This note follows a 94-residue minibinder designed against a Nudix hydrolase domain-containing protein from Bacteria, a member of a family best known for hydrolysing nucleoside diphosphate derivatives. All structures here were modelled, and whether a mutation helped, hurt or made no difference was likewise computed, not measured. Whether any of these designs truly binds is unknown.

Target sequence: MKSYIQTLREKIGTSLLLCPSVAAAILDSDGRILLQEKTSGEGWSLPAGAIEPGEMPAEALVREVMEETGYPVSIETILGVFGGKEFRHTYPNGDRVEYVVTLFRCRIIGCQTAITDGETKSLRYFSQAHMPPLGLPYPIALLFGDNSNGDRSSDAPSMPRR

Starting design: MDFSKAKRKLTKKEKKLIYAGVSLLIVTLMEKDPKEKERNLKKLVKVFSLNLDEFAFEVLLSFVEERAKERGVDEKETKEFVEEARKLFKEAKQ

Folding the sequences together gives this model.
């Protein structure tokens, strides 16, 4: 069975696709953030993925985290919603995507299960000082938490970008 | 979710776990791989058994049934899933 995204690609080719997505910021007790290493060699990323038809964003979030990390999580809050031209990516095959990402603060609530996502090479926690490049320009301070609460704007892109 | 139908007042901690639990169990119910579905269900029910009593777990299951219907899951499949979850919960409480 073809996925929803595959079905769309058959109709639009490589044209720009707006992709409603979710991402998880998960901190350990030392304030380090959980990242996944992609088997594709694309480096490190937050646990993240597309929302499927009929899914609530919360359902998509917990599904993607479980598939990619094996952890059951609960959502504590929404850190922000991001999008616009800075959240565009062109894949090697020419497919263009612009992500609209709801970023959630999450807490692990149970033991790790088997990782079923073949795209995850490894999982690692990183301190803010040692953050690797991420593929999307999240405000890094926002990922690390409550000490940046003085910036309540979330820095989410809004209306027109020039 | 409408918790007003519950026979007793649920704590804030119980409500938060039920909230997370509905999403987690729906994702598990809709898992296509039967082995992964069973594995994930067992682990989730263990988490619930450590944090909810039977009453609160039944509230969780009732919301799962409601949400499964909204997602268009077959009612027989949902009932079988909920019955297995209930069985696992009772086993974990022993």
């Amino acid at each position: 069975m073809k996925s929803y995204i595959q079905t769309l690609r058959e109709k639009i080719g490589t044209s720009l696709l707006l992709c409603p997505s979710v991402a998880a910021a998960i901190l350990d007790s030392d304030g380090r953030i959980l990242l996944q290493e992609k088997t594709s060699g694309e480096g490190w990323s937050l646990p993240a993925g597309a929302i499927e038809p009929g899914e609530m964003p919360a359902e998509a979030l917990v599904r993607e985290v479980m598939e990619e990390t094996g952890y059951p999580v609960s959502i504590e809050t929404i850190l922000g919603v991001f999008g616009g031209k800075e959240f565009r990516h062109t894949y090697p095959n020419g497919d263009r995507v612009e992500y609209v990402v709801t970023l959630f603060r999450c807490r692990i609530i149970g033991c790790q299960t088997a990782i079923t996502d073949g795209e995850t090479k490894s999982l690692r926690y990183f301190s803010q000082a040692h953050m690797p490049p991420l593929g999307l320009p999240y405000p890094i301070a926002l990922l690390f938490g409550d000490n940046s609460n003085g910036d309540r704007s979330s820095d989410a892109p809004s209306m027109p970008r020039r | 979710m409408d918790f007003s139908k519950a026979k007793r007042k649920l704590t804030k901690k119980e409500k938060k776990l039920i909230y997370a639990g509905v999403s987690l169990l729906i994702v598990t119910l809709m898992e296509k791989d039967p082995k992964e579905k069973e594995r994930n269900l067992k682990k989730l029910v263990k988490v619930f058994s450590l944090n909810l009593d039977e009453f609160a777990f039944e509230v969780l299951l009732s919301f799962v049934e409601e949400r499964a219907k909204e997602r268009g899951v077959d009612e027989k499949e949902t009932k079988e899933f909920v019955e297995e979850a209930r069985k696992l919960f009772k086993e974990a409480k022993q």

The starting binder was modelled with three helices against the target. On helix 1, A20 packed on target S74, S23 on E59, L24 on V62 and P72, and V27 on R63. On helix 2, L44 packed on P72 and V47 on I109, while the K43 side chain hydrogen-bonded to the backbone of Q112 and packed on T113. On helix 3, R67 and R71 both formed salt bridges with target E59 and packed near G54, E55 and M56. The site thus combined a greasy centre with a charged edge. Each variant below was compared with the template, meaning the best design at that point.

**Variant 1: I26V/R67E**

I26V trimmed a helix 1 side chain, and R67E reversed a charge on helix 3. The pair was computed to be unfavorable, and the template was kept. I26 had made only a slight contact with target E59, whereas R67 had bridged to that residue and hydrogen-bonded to the backbone of G54. The variant's placement was too uncertain to read new contacts. A glutamate facing E59 would probably repel it, though the pair does not isolate R67E.

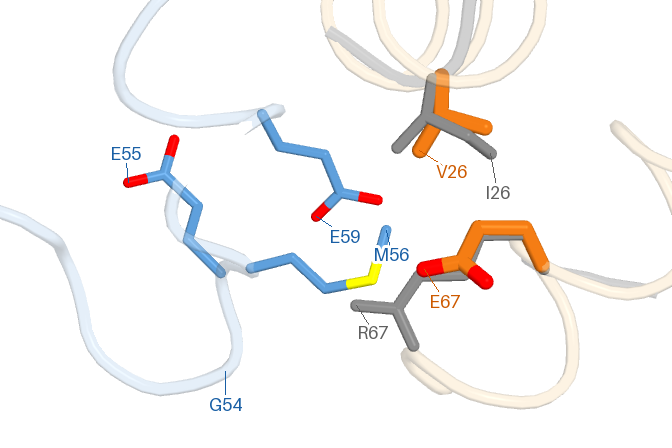
R67E and I26V near target G54, E55, M56 and E59, with the old side chains gray, the new ones orange and the target's residues blue. Throughout, dashed lines are the polar contacts of just the one model drawn; the text follows the consensus of the predictions, so the two can differ.

**Variant 2: L24I**

This single mutation on helix 1 exchanged one aliphatic side chain for another of equal size. It was computed to be unfavorable, so L24 stayed in the template. L24 had packed on target V62 and P72; no reliable placement emerged for I24. Isoleucine branches closer to the backbone, which may have suited this greasy patch less well in the context of the starting design.

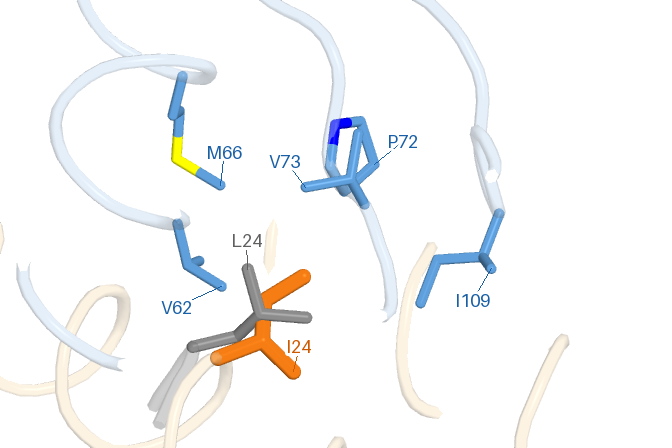
L24I beside target V62, M66, P72, V73 and I109.

**Variant 3: L24V/L44F**

Here the helix 1 leucine was shortened to valine while a helix 2 leucine became the larger, aromatic phenylalanine. Computation again found the change unfavorable, and the template stood. Both leucines had packed on target P72, with L24 also reaching V62. The new contacts could not be read with confidence. A smaller side chain beside a bulkier one may have disturbed the packing, but the two effects cannot be separated.

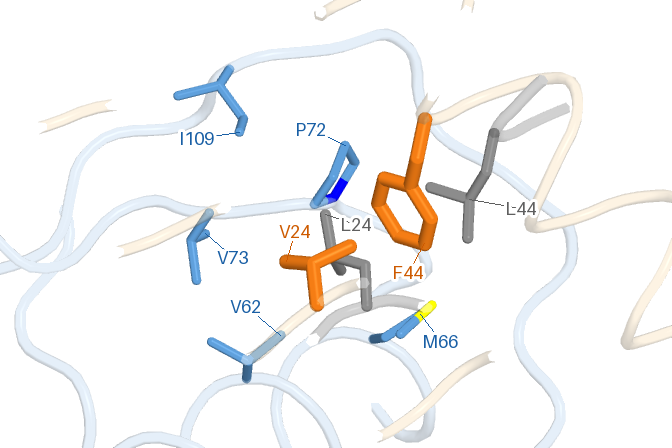
L24V and L44F around target V62, M66, P72, V73 and I109.

**Variant 4: L24I/L44F**

The same phenylalanine was paired with isoleucine at position 24. This combination, too, was computed to be unfavorable and was not carried forward. The template's leucines shared P72 as a packing partner, and once more the variant had no dependable pose. Restoring the size of residue 24 therefore did not rescue the pair; the ring at position 44 may have been too bulky, although L24I had already been unfavorable alone.

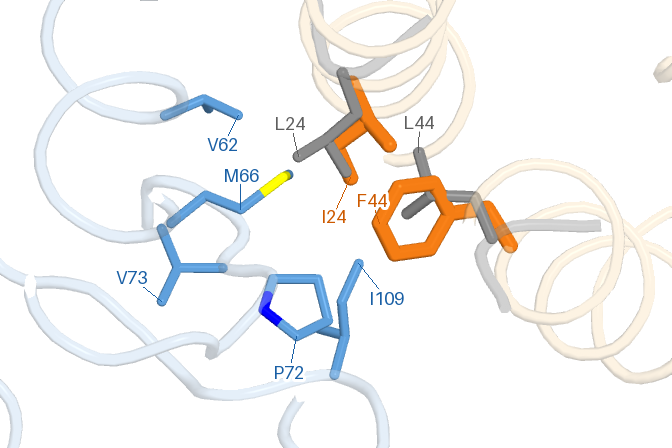
L24I and L44F around target V62, M66, P72, V73 and I109.

**Variant 5: L44F/R71K**

L44F was next joined by R71K on helix 3, a mutation that kept the positive charge. The result was computed to be unfavorable, leaving the template unchanged. R71 had formed a salt bridge with target E59 and packed on G54 and E55. What K71 did instead is unclear, because the modelled placement was unreliable. Lysine can still pair with an acid, so charge alone does not explain the outcome.

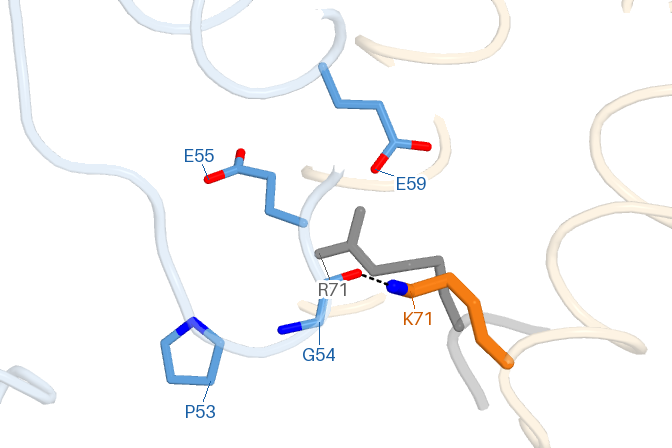
R71K near target P53, G54, E55 and E59.

**Variant 6: E36K**

On helix 2, an acidic side chain was replaced by a basic one. E36K was computed to be favorable, and it became part of the template. E36 had made no lasting contact with the target; K36 came only marginally within reach of T116, and the K43 hydrogen bond to the backbone of Q112 was lost. These contacts do not account for the gain. The reversed charge may have suited its surroundings better.

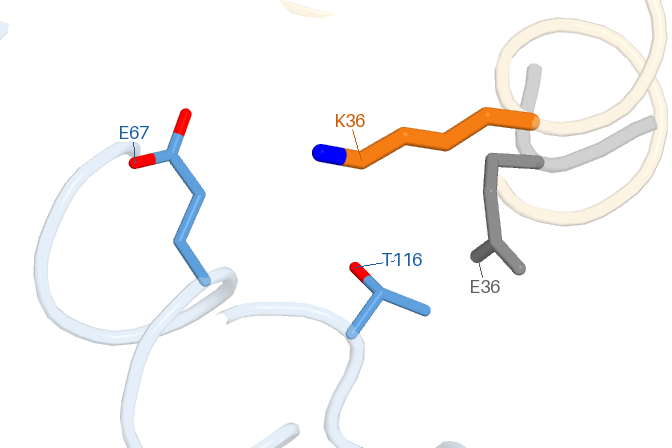
E36K with target E67 and T116.

**Variant 7: K32Y**

K32Y placed an aromatic ring in the loop between helices 1 and 2. It was computed to be strongly unfavorable, and the template kept its lysine. K32 had made just a slight contact with target M1, so little was at stake in direct packing. The variant's own placement was not reliable. Losing a charge and adding a bulky ring may both have mattered, but the contacts cannot show which.

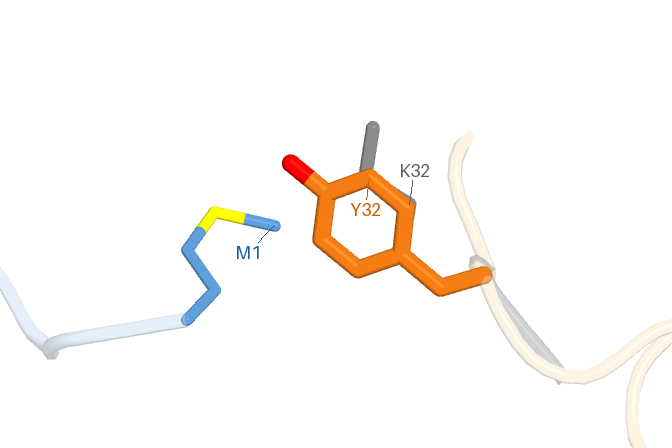
K32Y near target M1, with the variant laid onto the earlier pose.

**Variant 8: L24I/R39Q**

L24I returned, now on the K36 template and alongside R39Q on helix 2. The pair was computed to be unfavorable and was dropped. This time the contacts were readable: I24 kept its packing on target V62 but exchanged P72 for I109, while Q39 lost the slight contact R39 had made with T116. Weaker coverage of P72 is a plausible reason, though R39Q may have contributed.

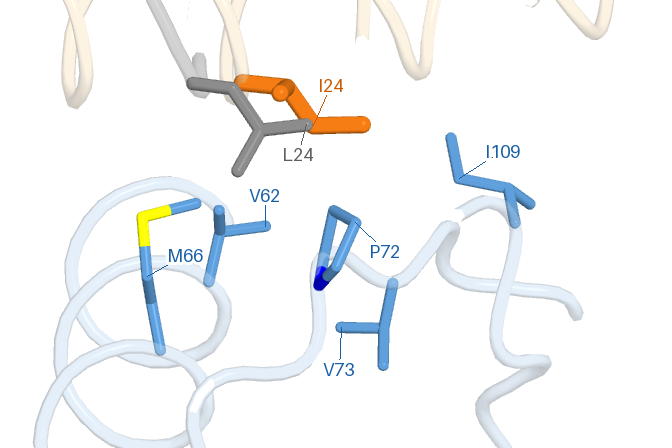
L24I beside target V62, M66, P72, V73 and I109.

**Variant 9: L17V/K36Q**

L17V shortened a helix 1 side chain, and K36Q removed the recently introduced charge. Together they were computed to be unfavorable, so K36 remained. V17 lost a faint contact with target I109. Q36 lightly met T113, A114 and T116, more residues than K36 had reached, yet this did not help; R71 also stopped packing on E55. The positive charge at 36 may matter more than the number of neighbours.

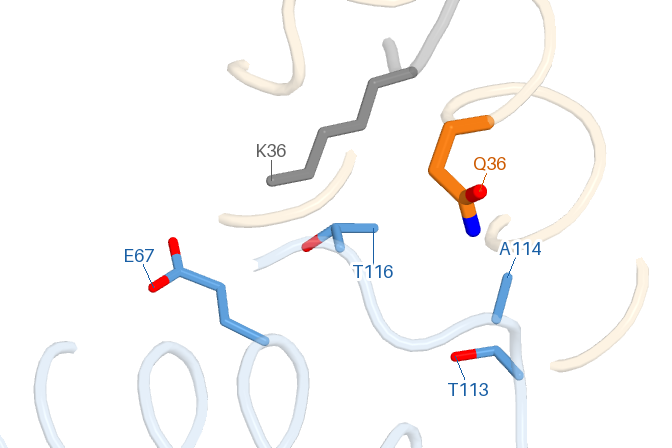
K36Q near target E67, T113, A114 and T116.

**Variant 10: K16Y/V27N**

Two helix 1 positions changed: a lysine became tyrosine, and a valine became polar asparagine. This variant was computed to be strongly unfavorable, and neither mutation was retained. K16 had formed a salt bridge with target E76, despite lying near the like-charged R107, and V27 had packed on R63. No trustworthy pose was obtained. Tyrosine cannot replace that salt bridge, and asparagine is a poorer greasy contact, so either could have contributed.

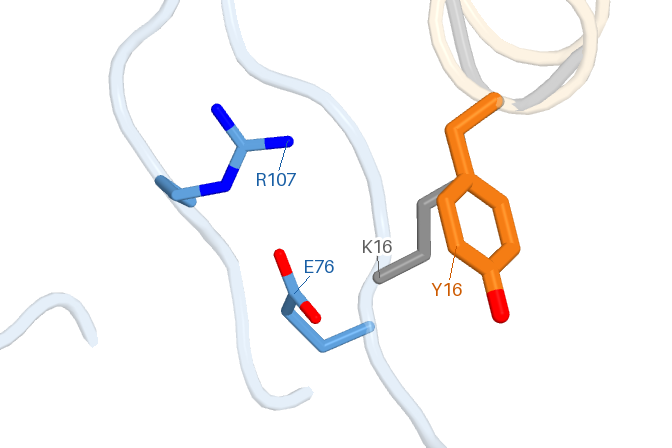
K16Y near target E76 and R107, with the variant laid onto the earlier pose.

**Variant 11: A20E/L24I**

A20E put an acid on helix 1, one turn before another L24I. The pair was computed to be strongly favorable and became the new template. Where A20 had only packed on S74, the E20 side chain hydrogen-bonded to S74 and to the backbone of I75, and packed on V62. I24 covered V62, M66 and P72. The binder shifted: K16 gave up its E76 salt bridge for hydrogen bonds to S74 and the I75 backbone, and Y19 packed on M56, while S23 lost E59 and R67 lost the G54 backbone. The new polar contacts probably helped, since alanine's side chain cannot hydrogen-bond.

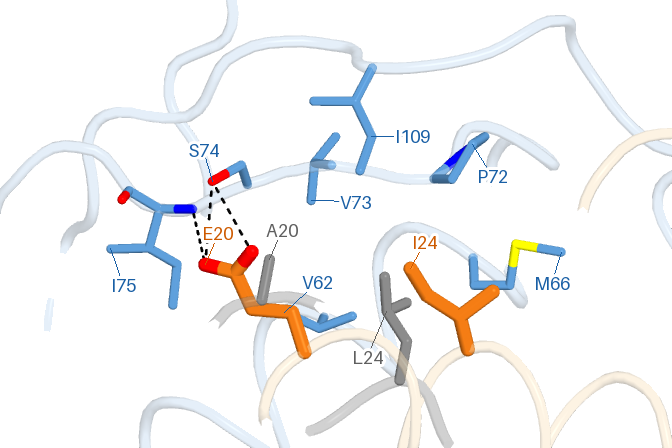
A20E and L24I among target V62, M66, P72, V73, S74, I75 and I109.

**Variant 12: E31V**

In the loop after helix 1, E31V replaced a charged side chain with a short greasy one. The mutation was computed to be strongly unfavorable, and E31 was kept. E31 had packed on target T116; V31 made no lasting contact. The pose also shifted, costing K16 its hydrogen bonds to S74 and the I75 backbone and returning it near R107. V27 gained V62 and R71 regained its E59 salt bridge, but these evidently did not compensate.

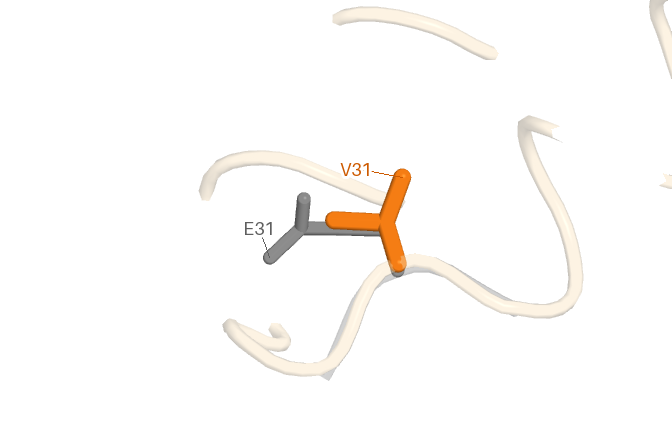
E31V, with the old binder laid onto the new pose and no target residue close enough to be drawn.

**Variant 13: Y19K/R39Q**

Y19K exchanged an aromatic ring on helix 1 for a charged chain, and R39Q neutralised a helix 2 residue. The pair was computed to be favorable and entered the template. Y19 had packed on target M56, A58 and E59, whereas K19 held no lasting contact; residue 39 had none before or after. The listed contacts therefore do not explain the gain, nor can it be assigned to either mutation.

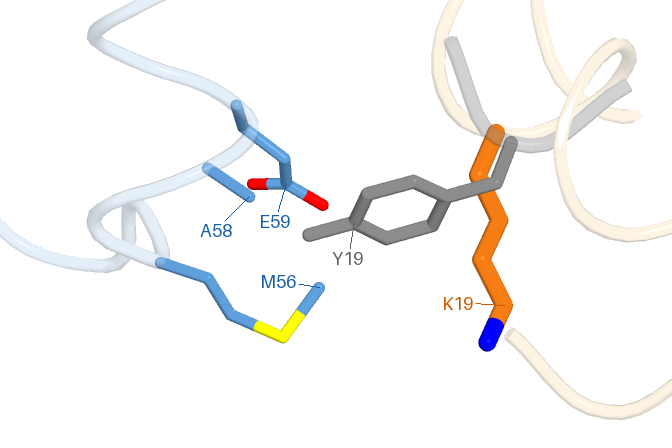
Y19K near target M56, A58 and E59.

**Variant 14: K13R/V47I**

K13R preserved a positive charge on helix 1, while V47I enlarged a greasy side chain on helix 2. The outcome was computed to be strongly unfavorable, and both mutations were discarded. Residue 13 touched nothing steadily in either form, and I47 still packed on target I109 as V47 had. K43, however, no longer packed on T113. The larger side chain at 47 may have disturbed this neighbourhood.

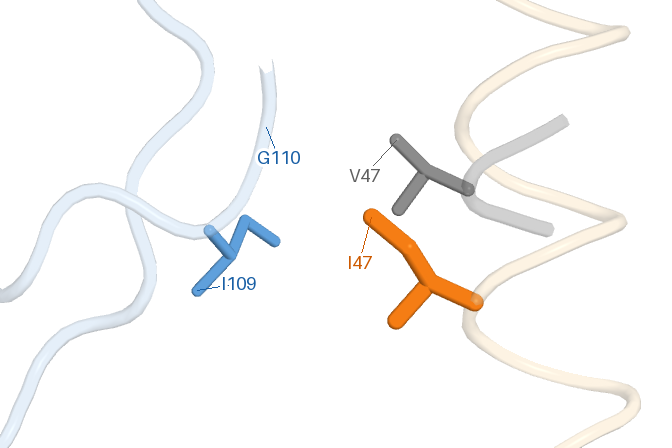
V47I near target I109 and G110.

**Variant 15: V47I**

V47I was then modelled alone. It was again computed to be strongly unfavorable, showing that this mutation was enough to do harm without K13R; the template kept V47. I47 actually packed on more of the target, reaching P72 and G110 as well as I109. Extra contact was thus no benefit, perhaps because the added bulk crowded a tight spot.

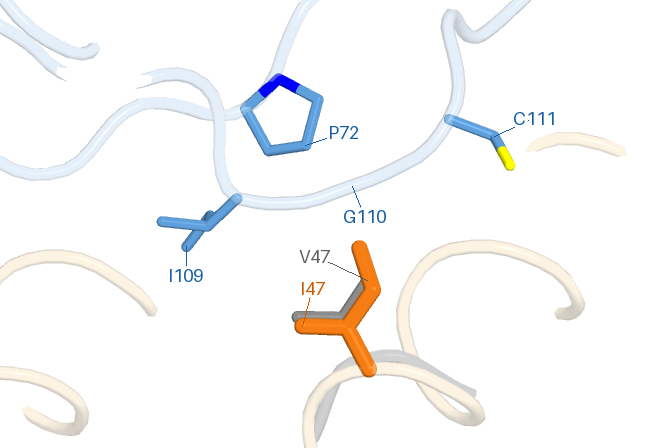
V47I near target P72, I109, G110 and C111.

**The final design**

The best design overall was the template from Variant 13, carrying Y19K/A20E/L24I/E36K/R39Q. Relative to the starting design, it was computed to be strongly favorable, with a confidently modelled interface.

Final design: MDFSKAKRKLTKKEKKLIKEGVSILIVTLMEKDPKKKEQNLKKLVKVFSLNLDEFAFEVLLSFVEERAKERGVDEKETKEFVEEARKLFKEAKQ

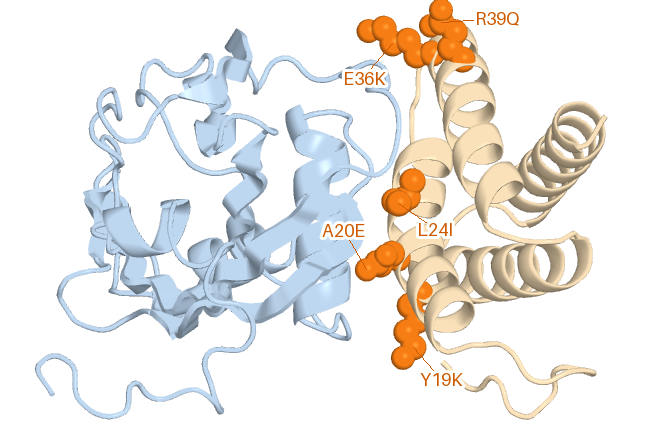
The whole final complex, with the target pale blue, the binder pale orange and the side chains that differ from the start shown as orange spheres.

**What this target wants from a binder**

The predictions favored a polar anchor beside a compact greasy core. Binder K16 and E20 both hydrogen-bonded to target S74 and the backbone of I75, so a basic and an acidic side chain suited this strand, although A20E was tested only with L24I. Position 24 called for an aliphatic side chain over V62, M66 and P72: isoleucine was favorable beside E20 but not in the earlier settings, so its value seemed to depend on context.

On helix 2, L44 packed on M66, P72 and T113, and phenylalanine there was unfavorable in all three pairings, though never tested alone. V47 against I109 had the clearest size limit, as isoleucine alone was strongly unfavorable. Lysine was preferred to glutamate at 36, and K43 held the Q112 backbone.

At the edges, the predictions favored keeping E31 against T116 and K32 in the loop, and a basic residue at 67 facing E59. They advised against aromatic bulk at 32 and, more tentatively, at 16 and 44, and against a polar residue at 27. Gaining contacts was no reliable guide: I47 gained them and fared worse, while K19 lost them in a pair that fared better.